How can a binder cover exposed hydrophobic side chains while also satisfying the acids and bases around them? That is the problem posed by this site on a PH domain-containing protein from Carnobacterium, where nonpolar strand residues lie among charged loops.

Target sequence: MKEDVIVNYLDRHGLEAKTGSTILVERKTRNRKWYAALLGKNETEKIYLNFGKKEFVILPLVQDSMALIEGDYAQVPLLEVKSIYFKKQPNHYTLIIQYNDATADDDRIKKYKVPKEVADSPWHKQNLANLIERYGLKEPK

Starting nanobody: QLQLVESGGGLVQAGGSMRLSCAASRNVKLRSMGWHRQAPGKQRELVAKIENGKPYYADSVKGRFTISRDNTKNTVYLQMNSLKVEDTAVYYCAAWDSTDFDIYWGQGTQVTVSS

The structures and effects on binding come from a prediction model, so they are plausible guesses rather than measurements. Each trial alters the best design so far, called the baseline. Substitutions are always in the binder, often in its third binding loop, CDR3.

## Trial 1: Peripheral positions

Binder R31 and T99 only graze the target, while P55 and S98 make no lasting contact. What happens with R31L, P55I, S98E and T99I?

Predicted affinity decreases sharply, and no reliable complex emerges. The sparse original contacts do not explain why.

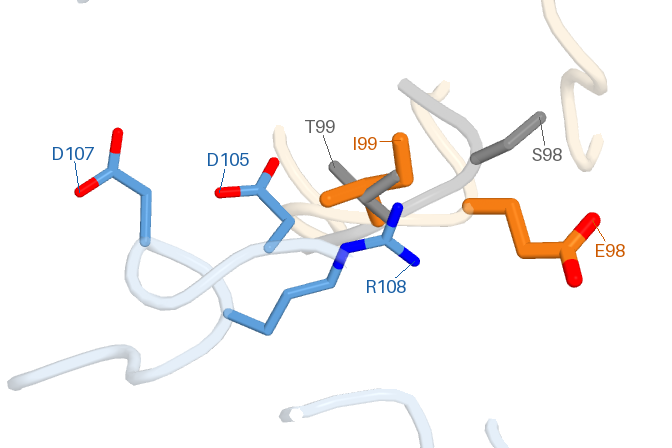
T99I and S98E, with old side chains gray, new ones orange, and target D105, D107 and R108 blue. In every panel, a dashed line is a polar contact in that particular model; the text counts only contacts that most of the models share.

## Trial 2: Two aromatic rings

Binder W96 rests against target I58, P60, Y73 and A74, and F101 against target V76 and Y99. How do W96R and F101L fare?

They are predicted to diminish binding. The binder shifts, R96 pairs with target D72, and L101 meets target I58 and Y112. The salt bridge probably cannot repay the lost aromatic packing.

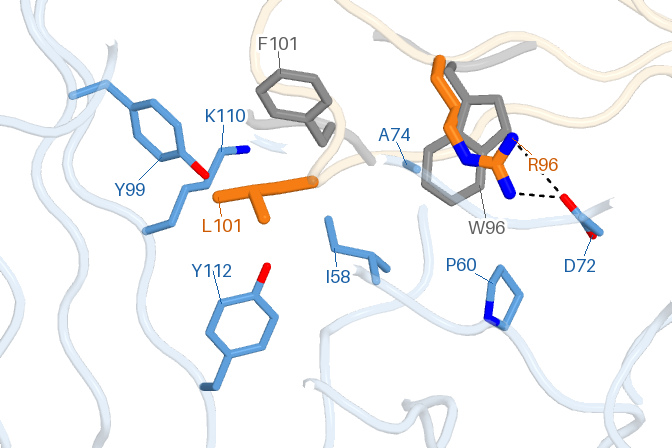
F101L and W96R with target I58, P60, D72 and Y112.

## Trial 3: Polar side chains

What about R31N and T99K, where R31 brushes target Q75 and T99 skims target Y99, D107 and R108?

The pair is predicted to be severely damaging, leaving no dependable pose. Lysine might repel target R108, though its effect is not isolated.

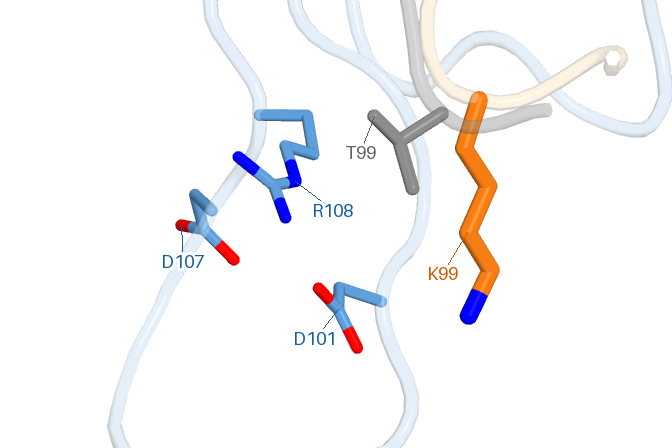
T99K with target D101, D107 and R108.

## Trial 4: Along CDR3

Binder W96 covers the nonpolar patch, D102 pairs with target R30 and K110, and Y104 hydrogen-bonds to that same arginine. What follows from W96V, T99L, D102E and Y104L?

Expected affinity drops steeply, and the binder cannot be placed with confidence. Lost ring surface and disturbed polar contacts may both contribute.

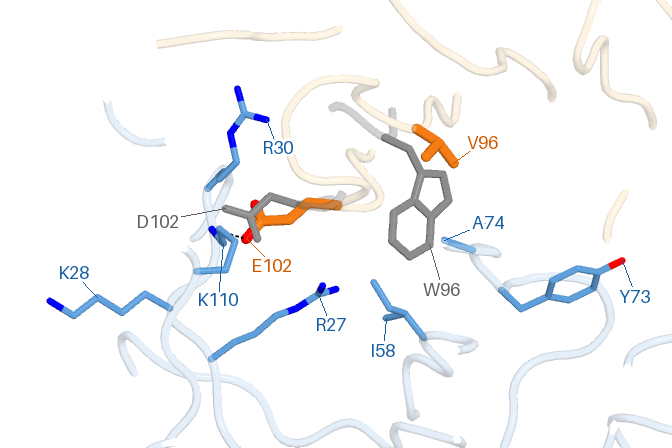
D102E and W96V with target R30, I58, Y73 and K110.

## Trial 5: A hydroxyl and a base

With F101 against target V76 and Y99, and Y104 bonded to target R30, what do F101Y and Y104R do?

They are predicted to diminish binding greatly, with no convincing pose. Placing arginine beside target R30 is a plausible cause.

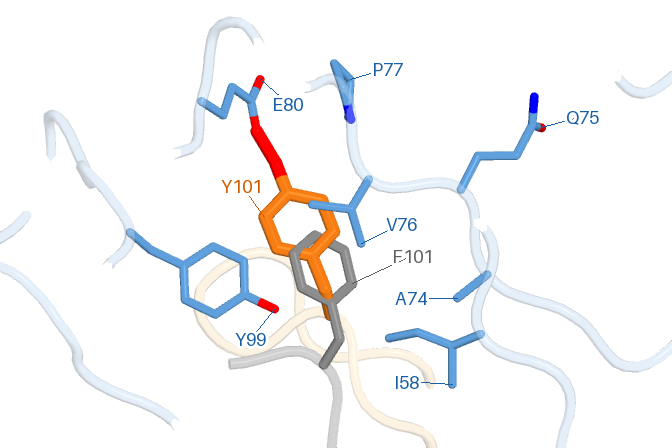
F101Y with target I58, V76, E80 and Y99.

## Trial 6: Two loops together

Suppose W96R and F101L, at the two packing rings, come with G53E and I103L. G53 has no stable partner and I103 grazes target R27, E45 and D72, so where does the balance fall?

The set is predicted to be strongly damaging. R96 reaches target D72, but in the shifted pose D102 loses its salt bridges to target R30 and K110, probably compounding the loss of the rings.

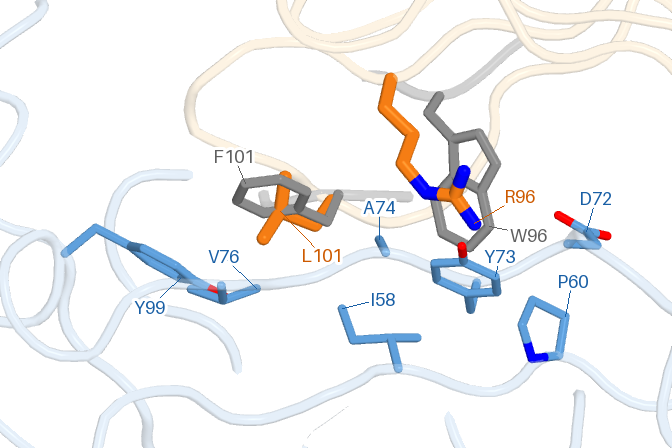
F101L and W96R with target I58, D72, A74 and V76.

## Trial 7: Proline and aspartate

What should we expect from R31A, W96P, F101D and Y104Q, which replace a marginal contact, both packing rings and a partner of target R30?

Predicted affinity decreases heavily, and no trustworthy pose remains. Proline may distort the loop, and aspartate is costly to bury against nonpolar surface.

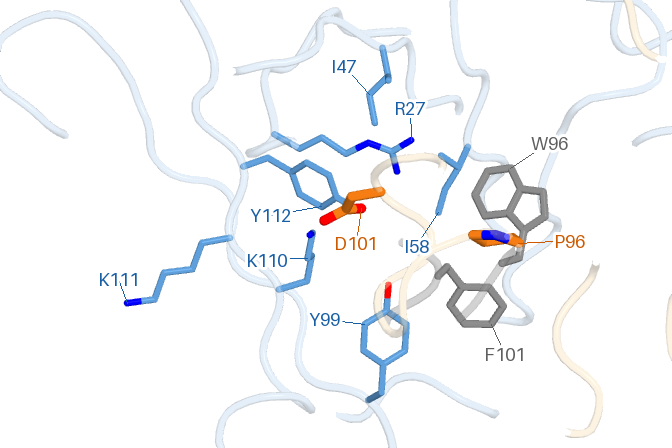
F101D and W96P laid onto the baseline pose, with target I58, Y99 and K110.

## Trial 8: Reversing a charge

Binder D97 has no regular partner, while F101 lies on target V76 and Y99. How does D97R with F101Y turn out?

It is predicted to boost binding, and both substitutions enter the baseline. R97 forms a salt bridge with target D105. Y101 keeps the ring's contacts, adds target I58 and hydrogen-bonds to target E80. Either could help, and suspicion in trial 5 now leans toward Y104R.

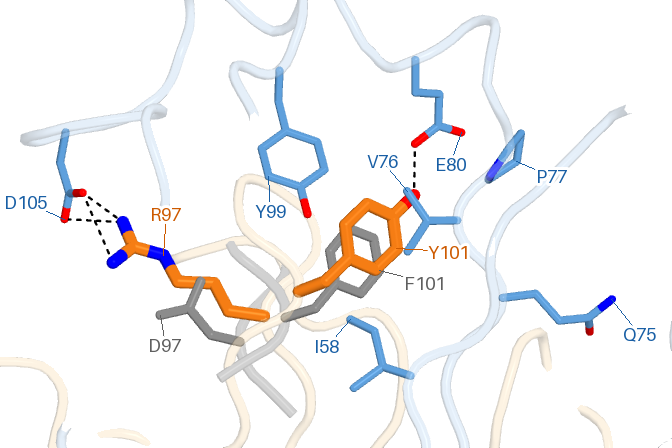
F101Y and D97R with target I58, V76, E80 and D105.

## Trial 9: Close relatives

Y101 bonds to target E80, and I103 lightly touches target R27, Y35 and D72. What comes of Y101F and I103L?

They are predicted to be tolerated, with no clear change, so the baseline stays. F101 loses target E80 and I58, while L103 meets target P60 and bonds through its backbone to target R30. Either the hydroxyl matters little here or the gains offset its loss.

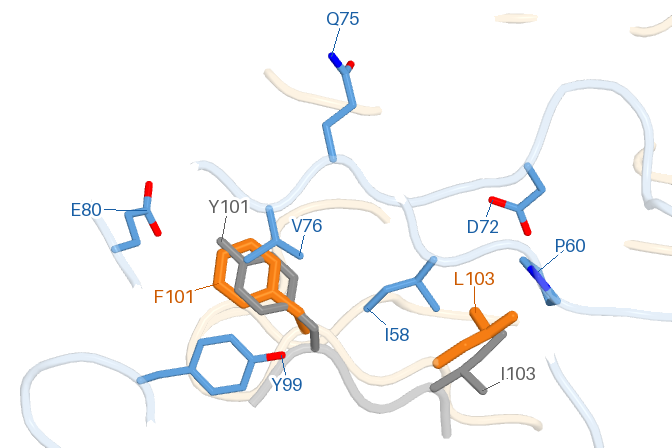
Y101F and I103L with target I58, P60, V76 and E80.

## Trial 10: Across the binding face

Binder R31 is now unengaged, Y56 touches target G71, W96 covers the nonpolar patch and Y104 bonds to target R30. What do R31K, Y56R, W96L and Y104W bring?

Predicted affinity decreases. In a shifted pose, K31 pairs with target E80 and R56 bonds to target G71 and Y73. However, L96 hardly reaches the patch and W104 lacks tyrosine's hydrogen bond, losses that seem to outweigh the gains.

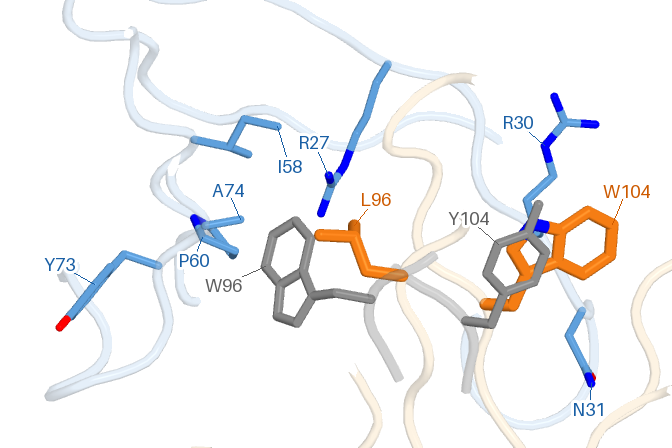
W96L and Y104W with target R30, I58, P60 and A74.

## Trial 11: Ring size and charge

W96 spans target I58, P60, Y73 and A74, while D100 pairs with target R30. How does the site respond to W96F and D100T?

The combination is predicted to be very damaging. F96 retains only target I58 and A74, and T100 touches target D107 with no salt bridge. Reduced coverage and lost charge pairing are both likely costs.

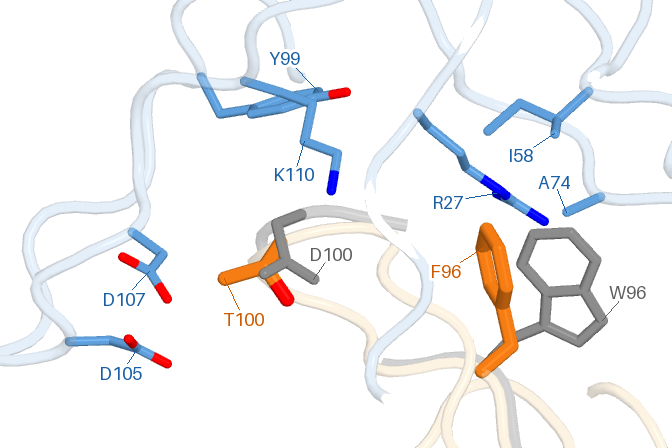
W96F and D100T with target I58, A74, D107 and K110.

## Trial 12: Neighbours in the loop

What happens under Y101R and D102G, given that Y101 lies against target I58, V76 and Y99, and D102 pairs with target R30 and K110?

Modelled affinity falls a long way, with no reliable placement. Removing an acid and adding a base probably suits these basic target residues poorly, and a packing ring disappears too.

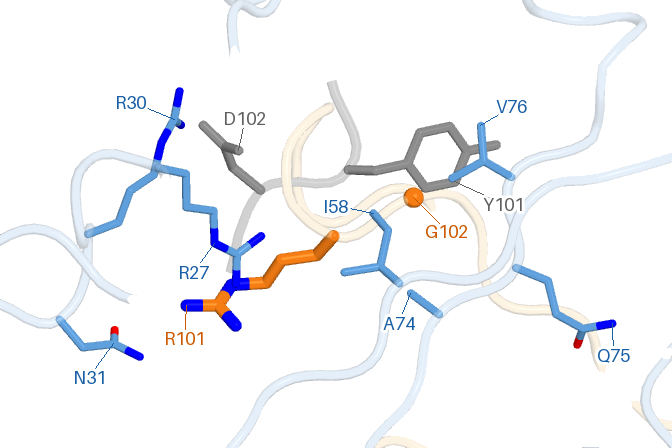
Y101R and D102G with target R27, R30, I58 and V76.

## Trial 13: Two light contacts

T99 skims target Y99, T103 and R108, and I103 skims target R27, Y35 and D72. Where do T99I and I103K lead?

They are predicted to be advantageous and join the baseline. I99 settles against target R108, and K103 forms a salt bridge with target D72. Firming up two glancing contacts plausibly explains the gain.

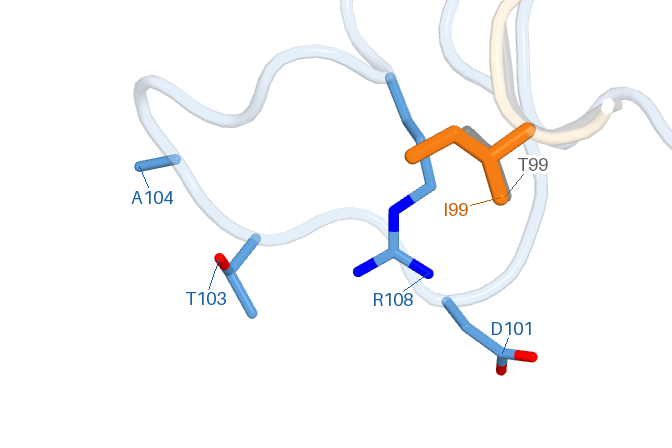
T99I with target T103, A104 and R108.

## Trial 14: Redistributing charge

R31 now pairs with target E80, while binder E51, G53 and S98 lack persistent contacts. What is the effect of R31I, E51N, G53E and S98E?

Predicted affinity increases, and all four carry forward. The bridge to target E80 goes, and of the new residues only E98 even brushes the target. Elsewhere, K49 and R97 gain bonds to the backbone of target Y73 and D107 respectively, while W96 leaves target I58 and P60. The benefit may be indirect, as the substituted residues' contacts do not explain it.

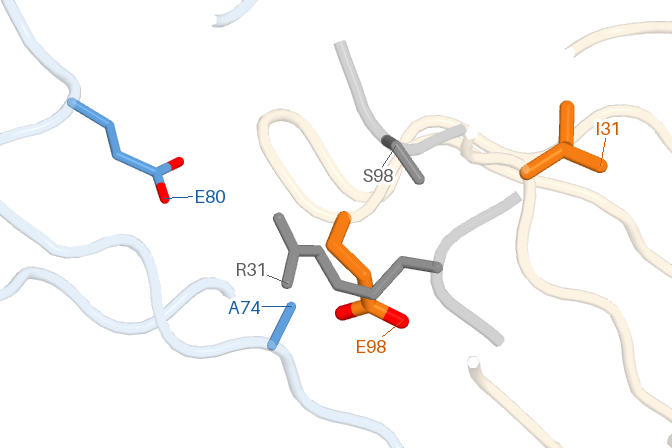
S98E and R31I with target A74 and E80.

## Trial 15: Two basic residues

R97 engages target D106 and D107 but sits near the like-charged target K110, and K103 pairs with target D72. What do R97I and K103W do?

They are predicted to diminish binding drastically, and no credible pose is found. These acidic target loops apparently prefer positive partners to hydrophobic bulk.

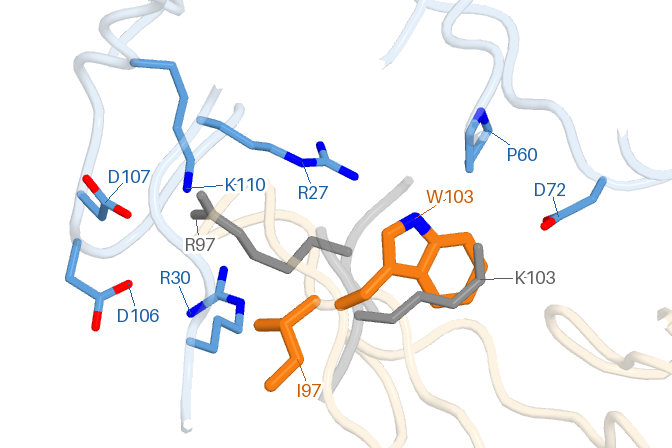
K103W and R97I laid onto the baseline pose, with target D72, D106 and D107.

## Trial 16: One smaller, one larger

I99 now contacts target Y99, T103 and A104. Y101 occupies the patch around target I58 and P60, hydrogen-bonding to target D72 and the Y73 backbone. How do I99V and Y101W compare?

Predicted affinity decreases greatly. W101 keeps the packing but loses those two bonds, V99 loses target T103 and A104, and R97 releases target D107. Tyrosine's hydroxyl and isoleucine's reach may both matter in this arrangement.

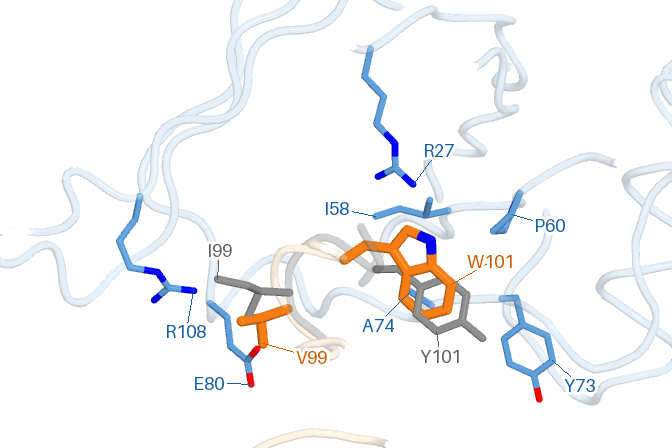
Y101W and I99V with target I58, P60, Y73 and A74.

## Trial 17: Between opposite charges

D100 pairs with target R30 and K110 yet lies near the acidic target D107, and Y104 bonds to target R30. Which way do D100R and Y104Q tip things?

They are predicted to be highly damaging. R100 finds target D106, but the original salt bridges vanish, Q104 makes no hydrogen bond and R97 loses target D107. The new pairing seems a poor exchange for that network.

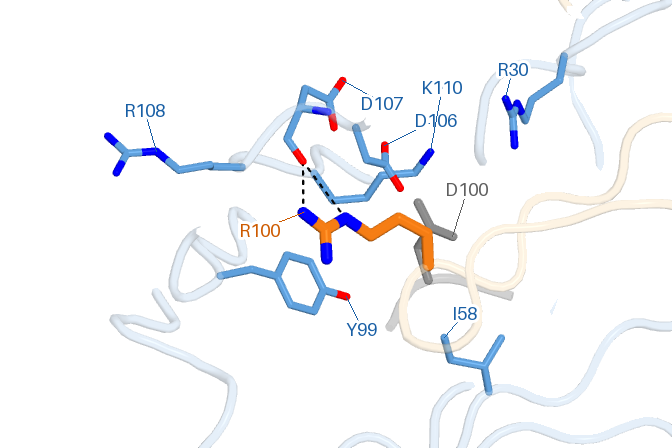
D100R with target R30, D106, D107 and K110.

## Trial 18: Four CDR3 side chains

E98 grazes target A74 and V76, I99 rests on target Y99, T103 and A104, and Y101 and K103 both engage target D72. What results from E98D, I99T, Y101L and K103M?

The set is predicted to diminish binding. L101 preserves much of the packing and T99 bonds to target R108, but neither L101 nor M103 bonds to target D72. That loss, with R97 parting from target D107, probably contributes.

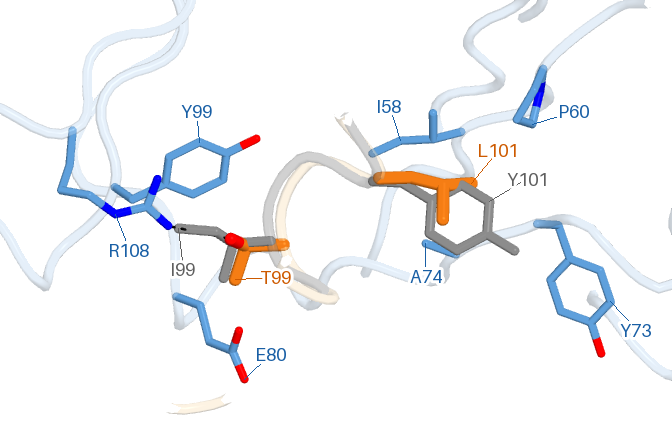
Y101L and I99T with target I58, P60, Y99 and R108.

## What the target asks of a binder

The best design is the baseline from trial 14, carrying R31I, E51N, G53E, D97R, S98E, T99I, F101Y and I103K. It is predicted to bind far better than the start, with a confidently modelled interface.

Final sequence: QLQLVESGGGLVQAGGSMRLSCAASRNVKLISMGWHRQAPGKQRELVAKINNEKPYYADSVKGRFTISRDNTKNTVYLQMNSLKVEDTAVYYCAAWREIDYDKYWGQGTQVTVSS

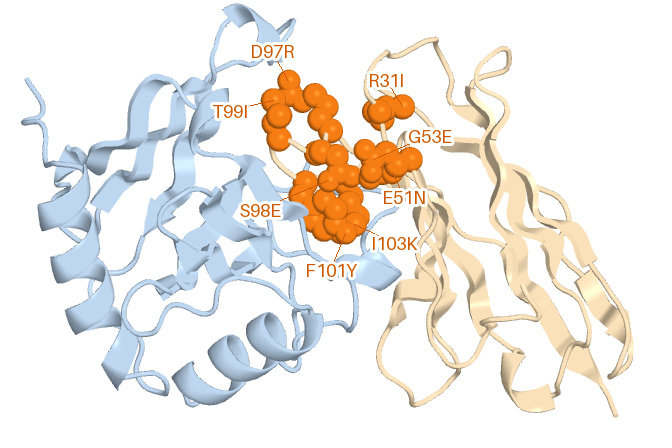
The final complex, with the target pale blue, the binder pale orange and substituted side chains as orange spheres.

The predictions favor a CDR3 that combines nonpolar packing with locally matched charges. Binder Y101 covers target I58, P60, Y73 and A74 while hydrogen-bonding nearby, and I99 adds aliphatic packing. Acids at binder positions 100 and 102 meet target R30 and K110, supported by binder Y104. Bases at binder positions 97 and 103 meet target D107 and D72. Outside this loop, K49 bonds to the target backbone, and framework Y92 and W105 lie against target L38.

The predictions disfavor removing or reversing those paired charges, and placing charged residues at binder position 101. Every variant replacing W96 also fares worse, although all were tried while it covered the patch. Since every trial combines substitutions, these preferences are inferences about side chains working together.